Tuning a helical minibinder against a Brevundimonas MmcQ/YjbR family protein

The starting design is a 94-residue helical minibinder that sits against an MmcQ/YjbR family DNA-binding protein from Brevundimonas, mainly using its first two helices. Every structure and binding outcome here comes from computation, and nothing has been measured.

Target: MTKDEVDALIMALPGAEHSTAYGQPCWRIAGKFLTRLRAEDDSLALDVGSIERRDMLVEVDPEVFHITDHYRPYAYALIRIERVDPDWLKAELASRWRKVALAKLRKAHPEMAEAG

Starting binder: QASAAAVEELEDAVLVFLLRLKRQPPGDVEKLKEALEKFAGFFARRLVEGLGMSPEDAERIKSRFLRLAEKFYGIEDRDELREFVREFFEEVLQ

In silico complex, binder last:
Amino acid sequence: MTKDEVDALIMALPGAEHSTAYGQPCWRIAGKFLTRLRAEDDSLALDVGSIERRDMLVEVDPEVFHITDHYRPYAYALIRIERVDPDWLKAELASRWRKVALAKLRKAHPEMAEAG
Amino acid sequence: QASAAAVEELEDAVLVFLLRLKRQPPGDVEKLKEALEKFAGFFARRLVEGLGMSPEDAERIKSRFLRLAEKFYGIEDRDELREFVREFFEEVLQ
């Protein structure tokens, strides 16, 4: 995926906005941090739910999923946008949205809140 | 019900692996065999650790996955692939 394709995919999420975190560009969901694109390797830093799941993704597909030592204690995977399957990423972003979005936003978008 | 999240993670792992194979098909049969064996070892370990299966049951399911591997490869449509993976897990995890 290109950077523009990734941006379009994220910006389709309800409440998505361009923002900053620690002086770097990121995406937020109604003010809550969602993800950012790393300039170093064009990887999304995305919370994938658990360290166990992060380790699984890295083991199964290391060309797409990786970490650095900085991320080791966190449930973040680094996702190379050039290699990731777009449908997989769309589903993963929707899953993260369901965890980041506050209850009012989730109630306003029941199809998104219940998509599995 | 406690294993529902673990089942979903294993379904996702199989899907991610199959998407990897389709993105970069192995150049020859030996590379395909190596990729399948490596994933099969990971898969069996996760069945034991994630679902609490006996090693014997995990090996049975791993062997069934390997026998179906060429059918997974033949599915071009992503939605059909996701459905096939879900049906596989429904069948083997009764």
């Amino acid at each position: 995926m290109t950077k523009d394709e990734v941006d379009a995919l994220i910006m389709a999420l309800p409440g998505a906005e361009h923002s900053t975190a620690y002086g770097q560009p990121c995406w937020r969901i109604a003010g809550k941090f969602l993800t950012r694109l790393r300039a170093e390797d064009d990887s999304l830093a995305l919370d994938v739910g658990s360290i166990e799941r992060r380790d699984m993704l890295v083991e199964v597909d290391p060309e797409v999923f990786h970490i650095t030592d900085h991320y080791r204690p966190y449930a973040y995977a680094l996702i190379r946008i050039e290699r990731v399957d777009p449908d997989w990423l769309k589903a993963e972003l929707a899953s993260r949205w369901r965890k980041v979005a506050l209850a009012k936003l989730r109630k306003a978008h029941p199809e998104m809140a219940e998509a599995g | 019900q406690a294993s529902a999240a673990a089942v979903e993670e294993l379904e996702d792992a199989v899907l991610v692996f199959l998407l990897r194979l389709k993105r970069q098909p192995p150049g020859d049969v030996e590379k395909l065999k190596e990729a399948l064996e490596k994933f099969a070892g990971f898969f069996a370990r996760r069945l034991v650790e994630g679902l609490g299966m006996s090693p014997e049951d995990a090996e049975r399911i791993k062997s069934r996955f390997l026998r179906l591997a060429e059918k997974f490869y033949g599915i071009e449509d992503r939605d059909e692939l996701r459905e096939f993976v879900r049906e596989f897990f429904e069948e083997v995890l009764q």

Along binder helix 1, E9 rests on target R53, while D12 forms a salt bridge with R53 and a hydrogen bond to target W88. Binder A13, V16 and L19 pack across target M56, V60, W88 and D85. Binder R20 hydrogen-bonds to the backbone of target V60, R23 pairs with target D61 and E63, and Q24, in the following loop, hydrogen-bonds to E63.

From helix 2, binder F39 and F42 lie against the target helix carrying M56, E59 and V60, and binder R45 pairs with E59. Helix 4 contributes a salt bridge from binder R78 to target D85. Each round edits the baseline, meaning the best design so far.

Round 1. The edit is R78E, and the modeled complex suggests it greatly loosens binding. The variant has no reliable docked position, so there are no new contacts to read. In the baseline, binder R78 pairs with target D85. Glutamate there would face another acid, with target D87 also nearby, so repulsion is a reasonable explanation. R78 stays.

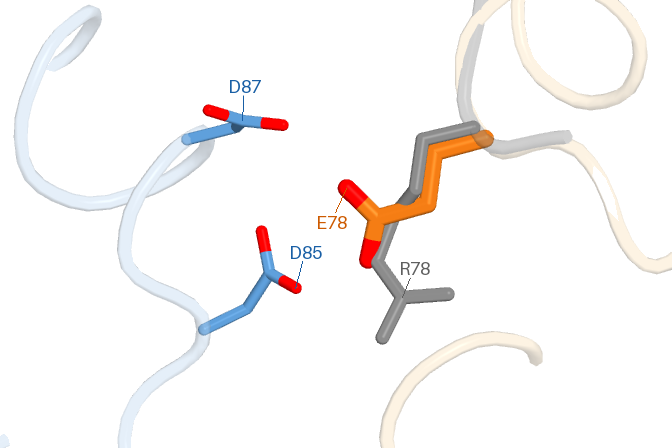
R78E laid onto the baseline pose near target D85 and D87, with the old side chain gray, the new one orange and target residues blue. Dashes in these pictures mark polar contacts in a single prediction; only those that persist from model to model count as bonds in the text.

Round 2. When L19F goes into helix 1, predicted binding holds steady. Leucine packs on target D85 and W88, whereas phenylalanine makes no consistent contact, and binder R23 also loses its salt bridge to target E63. Those contacts may be individually dispensable. The larger ring offers no evident advantage, so the baseline keeps L19.

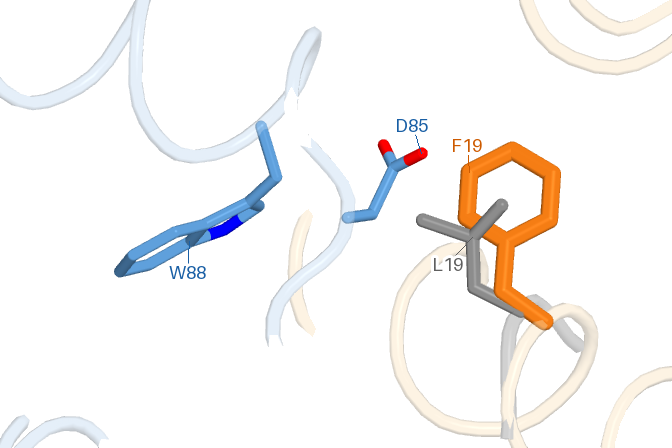
L19F with target D85 and W88.

Round 3. For R20W with R23W, the computed verdict is strongly detrimental. The model cannot place this variant with any certainty. In the baseline, binder R20 reaches the backbone of target V60 and packs on D61, while R23 pairs with D61 and E63. Bulky, neutral indoles seem a poor match for this acidic loop, though the damage cannot be divided between the edits. Both are dropped.

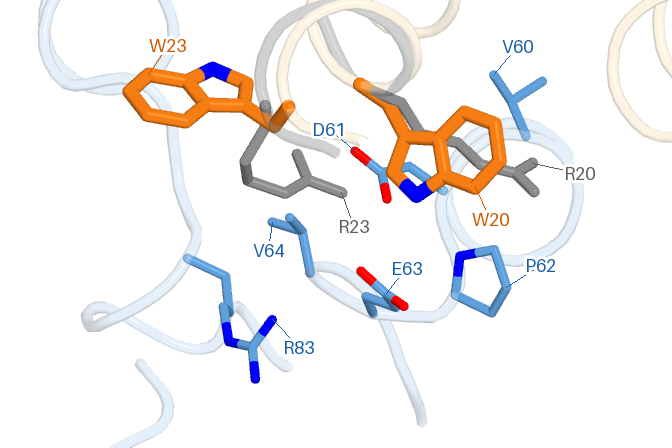
R20W and R23W laid onto the baseline pose, with target V60, D61, P62, E63, V64 and R83.

Round 4. With F42I in helix 2, the model suggests tighter binding than the baseline. Phenylalanine lies across target M56, E59 and V60, while isoleucine touches only E59, and binder R46 now packs on M56. The smaller side chain may let its neighbor settle against the target, a reminder that a residue can touch less and still suit the interface better. I42 is carried forward.

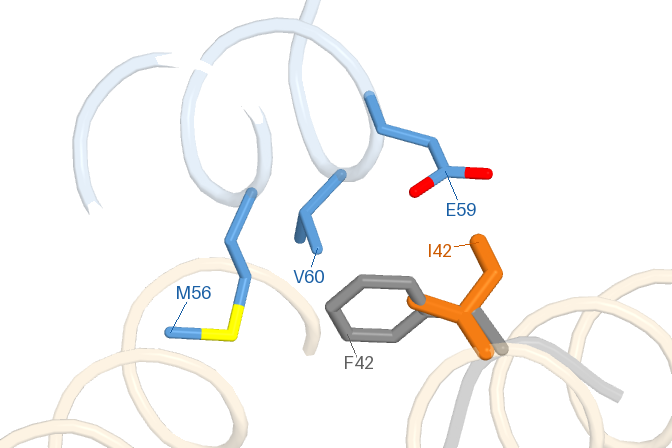
F42I with target M56, E59 and V60.

Round 5. Introducing F17R into helix 1 makes predicted binding decline sharply. No dependable pose comes out. In the baseline, binder F17 packs on target V60, so the edit probably puts a charge where a nonpolar surface is needed, and it could also disturb the binder's own packing. The acids near V60 apparently do not compensate. F17 stays.

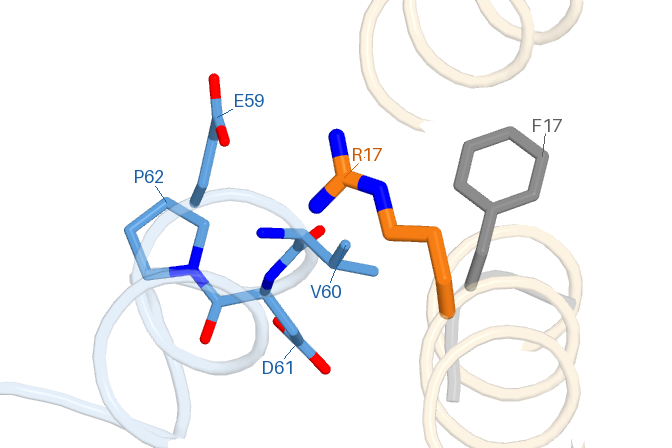
F17R laid onto the baseline pose, with target E59, V60, D61 and P62.

Round 6. F39W, in helix 2, is predicted to be very detrimental. Binder F39 also packs on target V60, and with tryptophan the docking becomes uncertain. Both residues are aromatic, so the likely problem is shape: the larger indole may not fit the space that the phenyl ring fills. The edit is discarded.

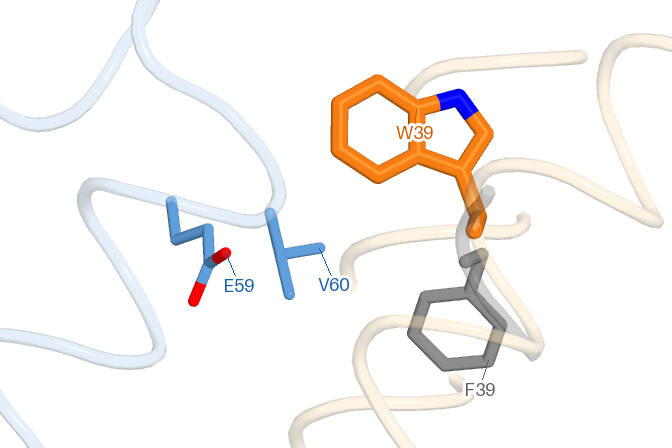
F39W with target E59 and V60.

Round 7. The modeled complex suggests that L32K, in helix 2, tightens binding. Neither leucine nor lysine makes steady contact with the target, and elsewhere binder Q24 loses its hydrogen bond to target E63. The contacts do not explain the gain. K32 joins the baseline.

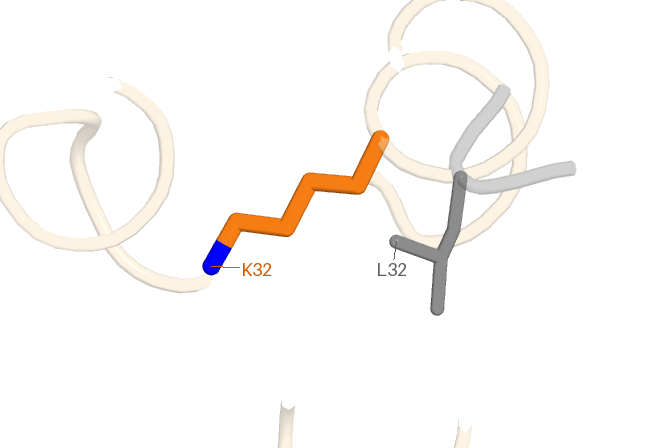
L32K, with no target residue close enough to draw.

Round 8. When G50Y and R82L go in together, predicted binding stays about level. Binder G50 has no regular contact, but tyrosine packs on target E52 and M56 and hydrogen-bonds to the backbone of R53. Binder R82 only grazes target D87 and W88, and leucine loses that touch. Meanwhile, binder V16 picks up target F65, and the salt bridge from binder R78 to D85 disappears. Gains and losses may cancel, and neither edit is kept. Since this variant holds up without that bridge, round 1 may owe more to the added acid than to the lost pairing.

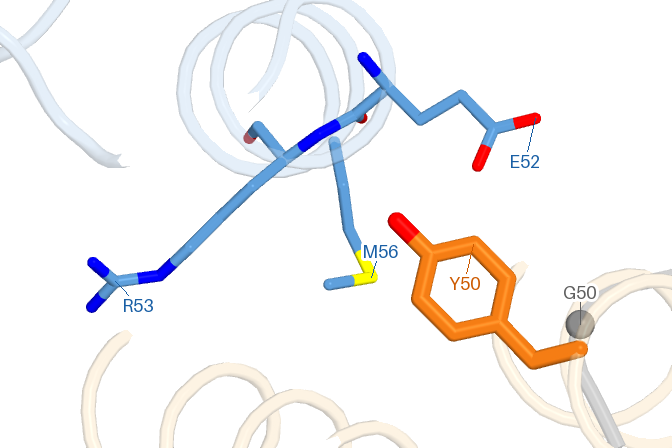
G50Y with target E52, R53 and M56.

Round 9. For E9D in helix 1, the computed verdict is beneficial. Glutamate only packs on target R53, whereas aspartate keeps the packing and adds a salt bridge. The charge is unchanged, so the shorter side chain presumably holds its carboxylate in a better place to meet the arginine. D9 is carried forward.

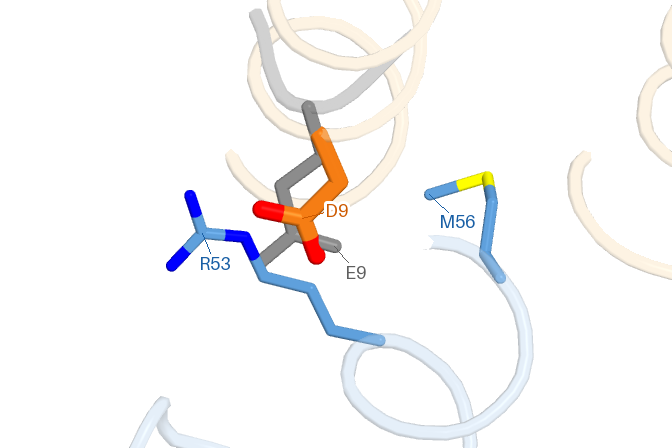
E9D with target R53 and M56.

Round 10. With D9W plus L19R, the model suggests much looser binding. Binder W9 spreads over target E52, R53 and M56 but gives up the salt bridge to R53. Binder R19 keeps leucine's packing on target D85 and adds a salt bridge to it. Losing the acid at position 9 would fit round 9, but arginine could also be unwelcome at position 19, and this pair cannot separate the two. Both edits are dropped despite their new contacts.

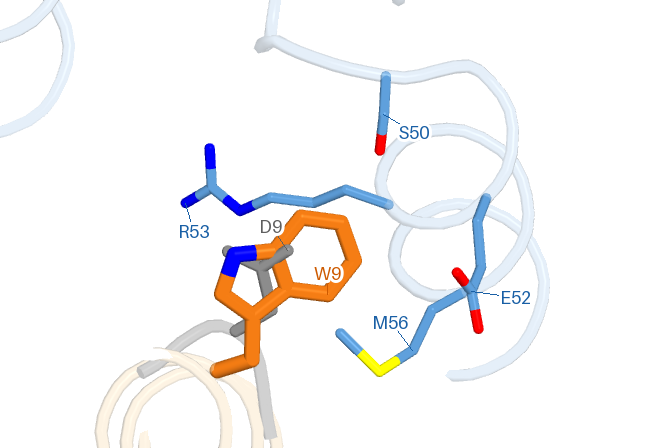
D9W with target S50, E52, R53 and M56.

Round 11. When E70D in helix 3 and F84R in helix 4 are introduced, predicted binding improves. Neither binder position has a steady target contact before or after. Any effect is presumably indirect, perhaps through the fold or overall charge, and cannot be assigned to either edit alone. Both enter the baseline.

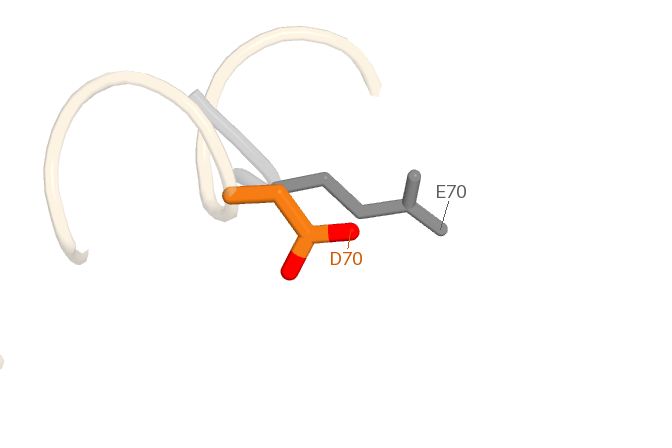
E70D, with no target residue near enough to show.

Round 12. Q24M, in the loop after helix 1, comes out as beneficial in the prediction. Binder Q24 has no stable target contact in this baseline, so there is no hydrogen bond left to sacrifice. Methionine makes no lasting contact either, which leaves the improvement unexplained. M24 is kept.

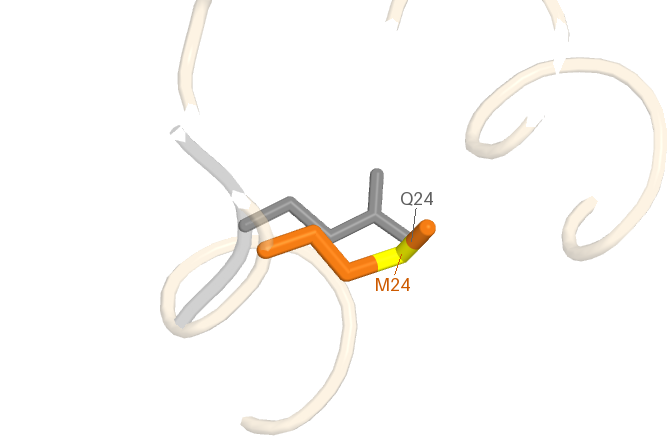
Q24M, with no target residue within drawing range.

Round 13. The modeled complex suggests that R20E with R46M loosens binding drastically. The variant finds no trustworthy placement. In the baseline, binder R20 hydrogen-bonds to the backbone of target V60 and lies on D61, while R46 packs on target M56 and pairs with E59. Glutamate cannot donate that hydrogen bond and would bring negative charge up to D61, making R20E a plausible culprit, although R46M is not tested alone. Neither is retained.

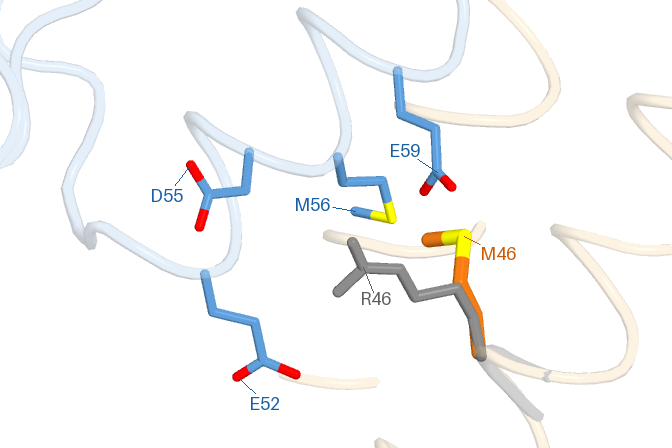
R46M laid onto the baseline pose, with target E52, D55, M56 and E59.

Round 14. When A40G, R46Q, F72L and Y73E are introduced together, predicted binding improves. Of these binder positions, only 46 steadily touches the target: glutamine keeps the packing on M56 and gives up the salt bridge to E59. No single edit can take the credit, but that bridge looks dispensable in this setting, which adds to the suspicion of R20E in round 13. All four are carried forward.

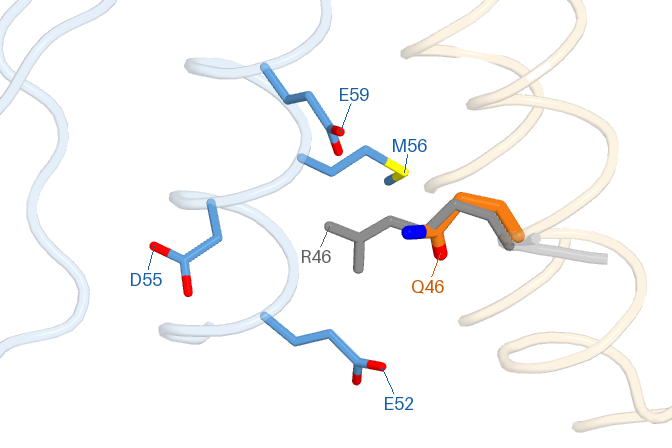
R46Q with target E52, D55, M56 and E59.

Round 15. For R20Y, the computed verdict is heavily detrimental. Tyrosine still packs on target D61, and binder I42 gains contact with target V60, but the hydrogen bond to the V60 backbone is gone, along with the positive charge beside the acidic loop. This isolates position 20 and agrees with rounds 3 and 13: packing alone does not seem to replace what arginine supplies. R20 stays.

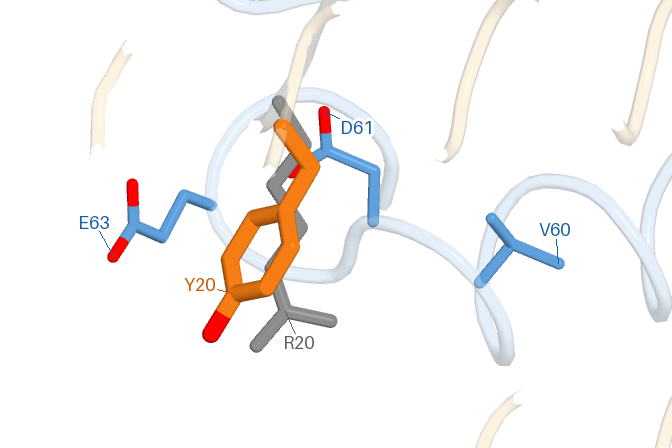
R20Y with target V60, D61 and E63.

Round 16. With D12N and F17D, the model suggests a steep loss of binding. There is no credible pose to inspect. In the baseline, binder D12 pairs with target R53 and both packs on and hydrogen-bonds to W88, while F17 just brushes target V60. Asparagine would relieve a like-charge approach to target E92 but forfeit the salt bridge. Aspartate at 17 again replaces a nonpolar ring with a charge, as in round 5. Either could be responsible, and both are dropped.

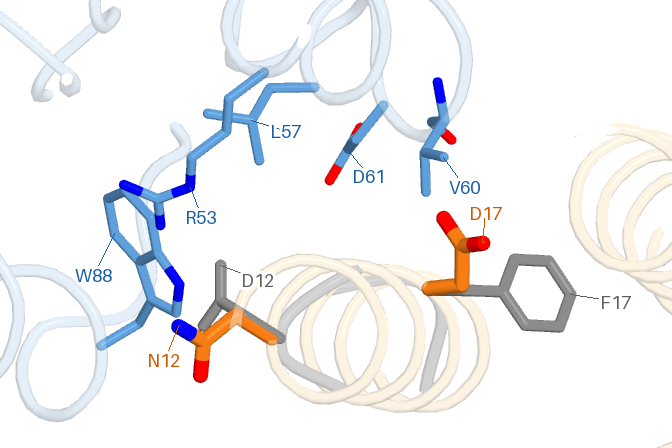
D12N and F17D laid onto the baseline pose, with target R53, L57, V60, D61 and W88.

Round 17. When F39I is introduced, predicted binding falls steeply. Isoleucine still packs on target V60, and binder F17 now does too, so the contacts alone do not account for the drop. Taken with round 6, the result suggests that position 39 needs the size and flat shape of phenylalanine. F39 stays.

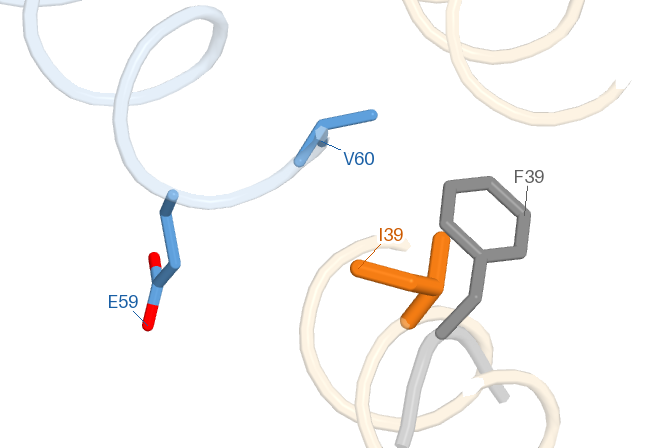
F39I with target E59 and V60.

The best design overall is the one from round 14, carrying E9D, Q24M, L32K, A40G, F42I, R46Q, E70D, F72L, Y73E and F84R. It is predicted to bind far better than the start, and its modeled interface is confident.

Final binder: QASAAAVEDLEDAVLVFLLRLKRMPPGDVEKKKEALEKFGGIFARQLVEGLGMSPEDAERIKSRFLRLADKLEGIEDRDELRERVREFFEEVLQ

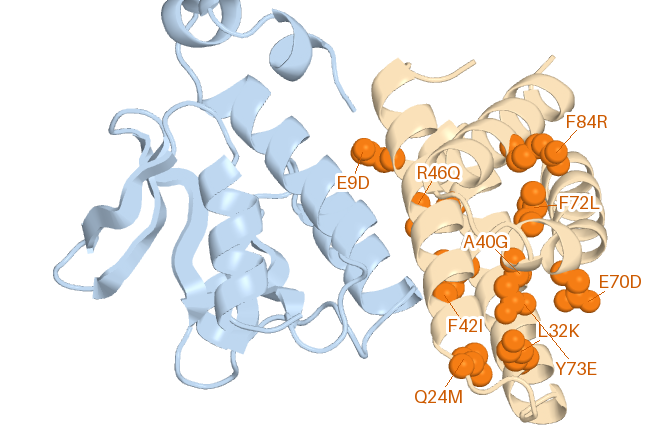
The whole final complex, with the target pale blue, the binder pale orange and side chains that differ from the start shown as orange spheres.

So what does this target want? The predictions favor a nonpolar center with matched charges around it. In the center, binder A13 covers target M56, V16 packs on V60, D61, F65 and W88, and L19 lies on D85 and W88. Phenylalanine is preferred at binder positions 17 and 39, near target V60, while isoleucine does better than phenylalanine at 42. Glutamine at 46 is enough to keep the packing on M56.

Around that center, the models favor aspartates at binder positions 9 and 12 facing target R53, and arginines facing the target's acids: R20 and R23 at the D61 and E63 loop, R45 at E59, and R78 and R82 near D85 and D87. Single edits support D9, R20 and R78, while the rest lean on modeled contacts or combined edits.

The predictions argue against replacing R20, putting an acid at 78, charging position 17 or resizing F39. They also give little reason to add bulky aromatics just to touch more of the target, and several of the predicted gains come from positions that make no steady contact with it.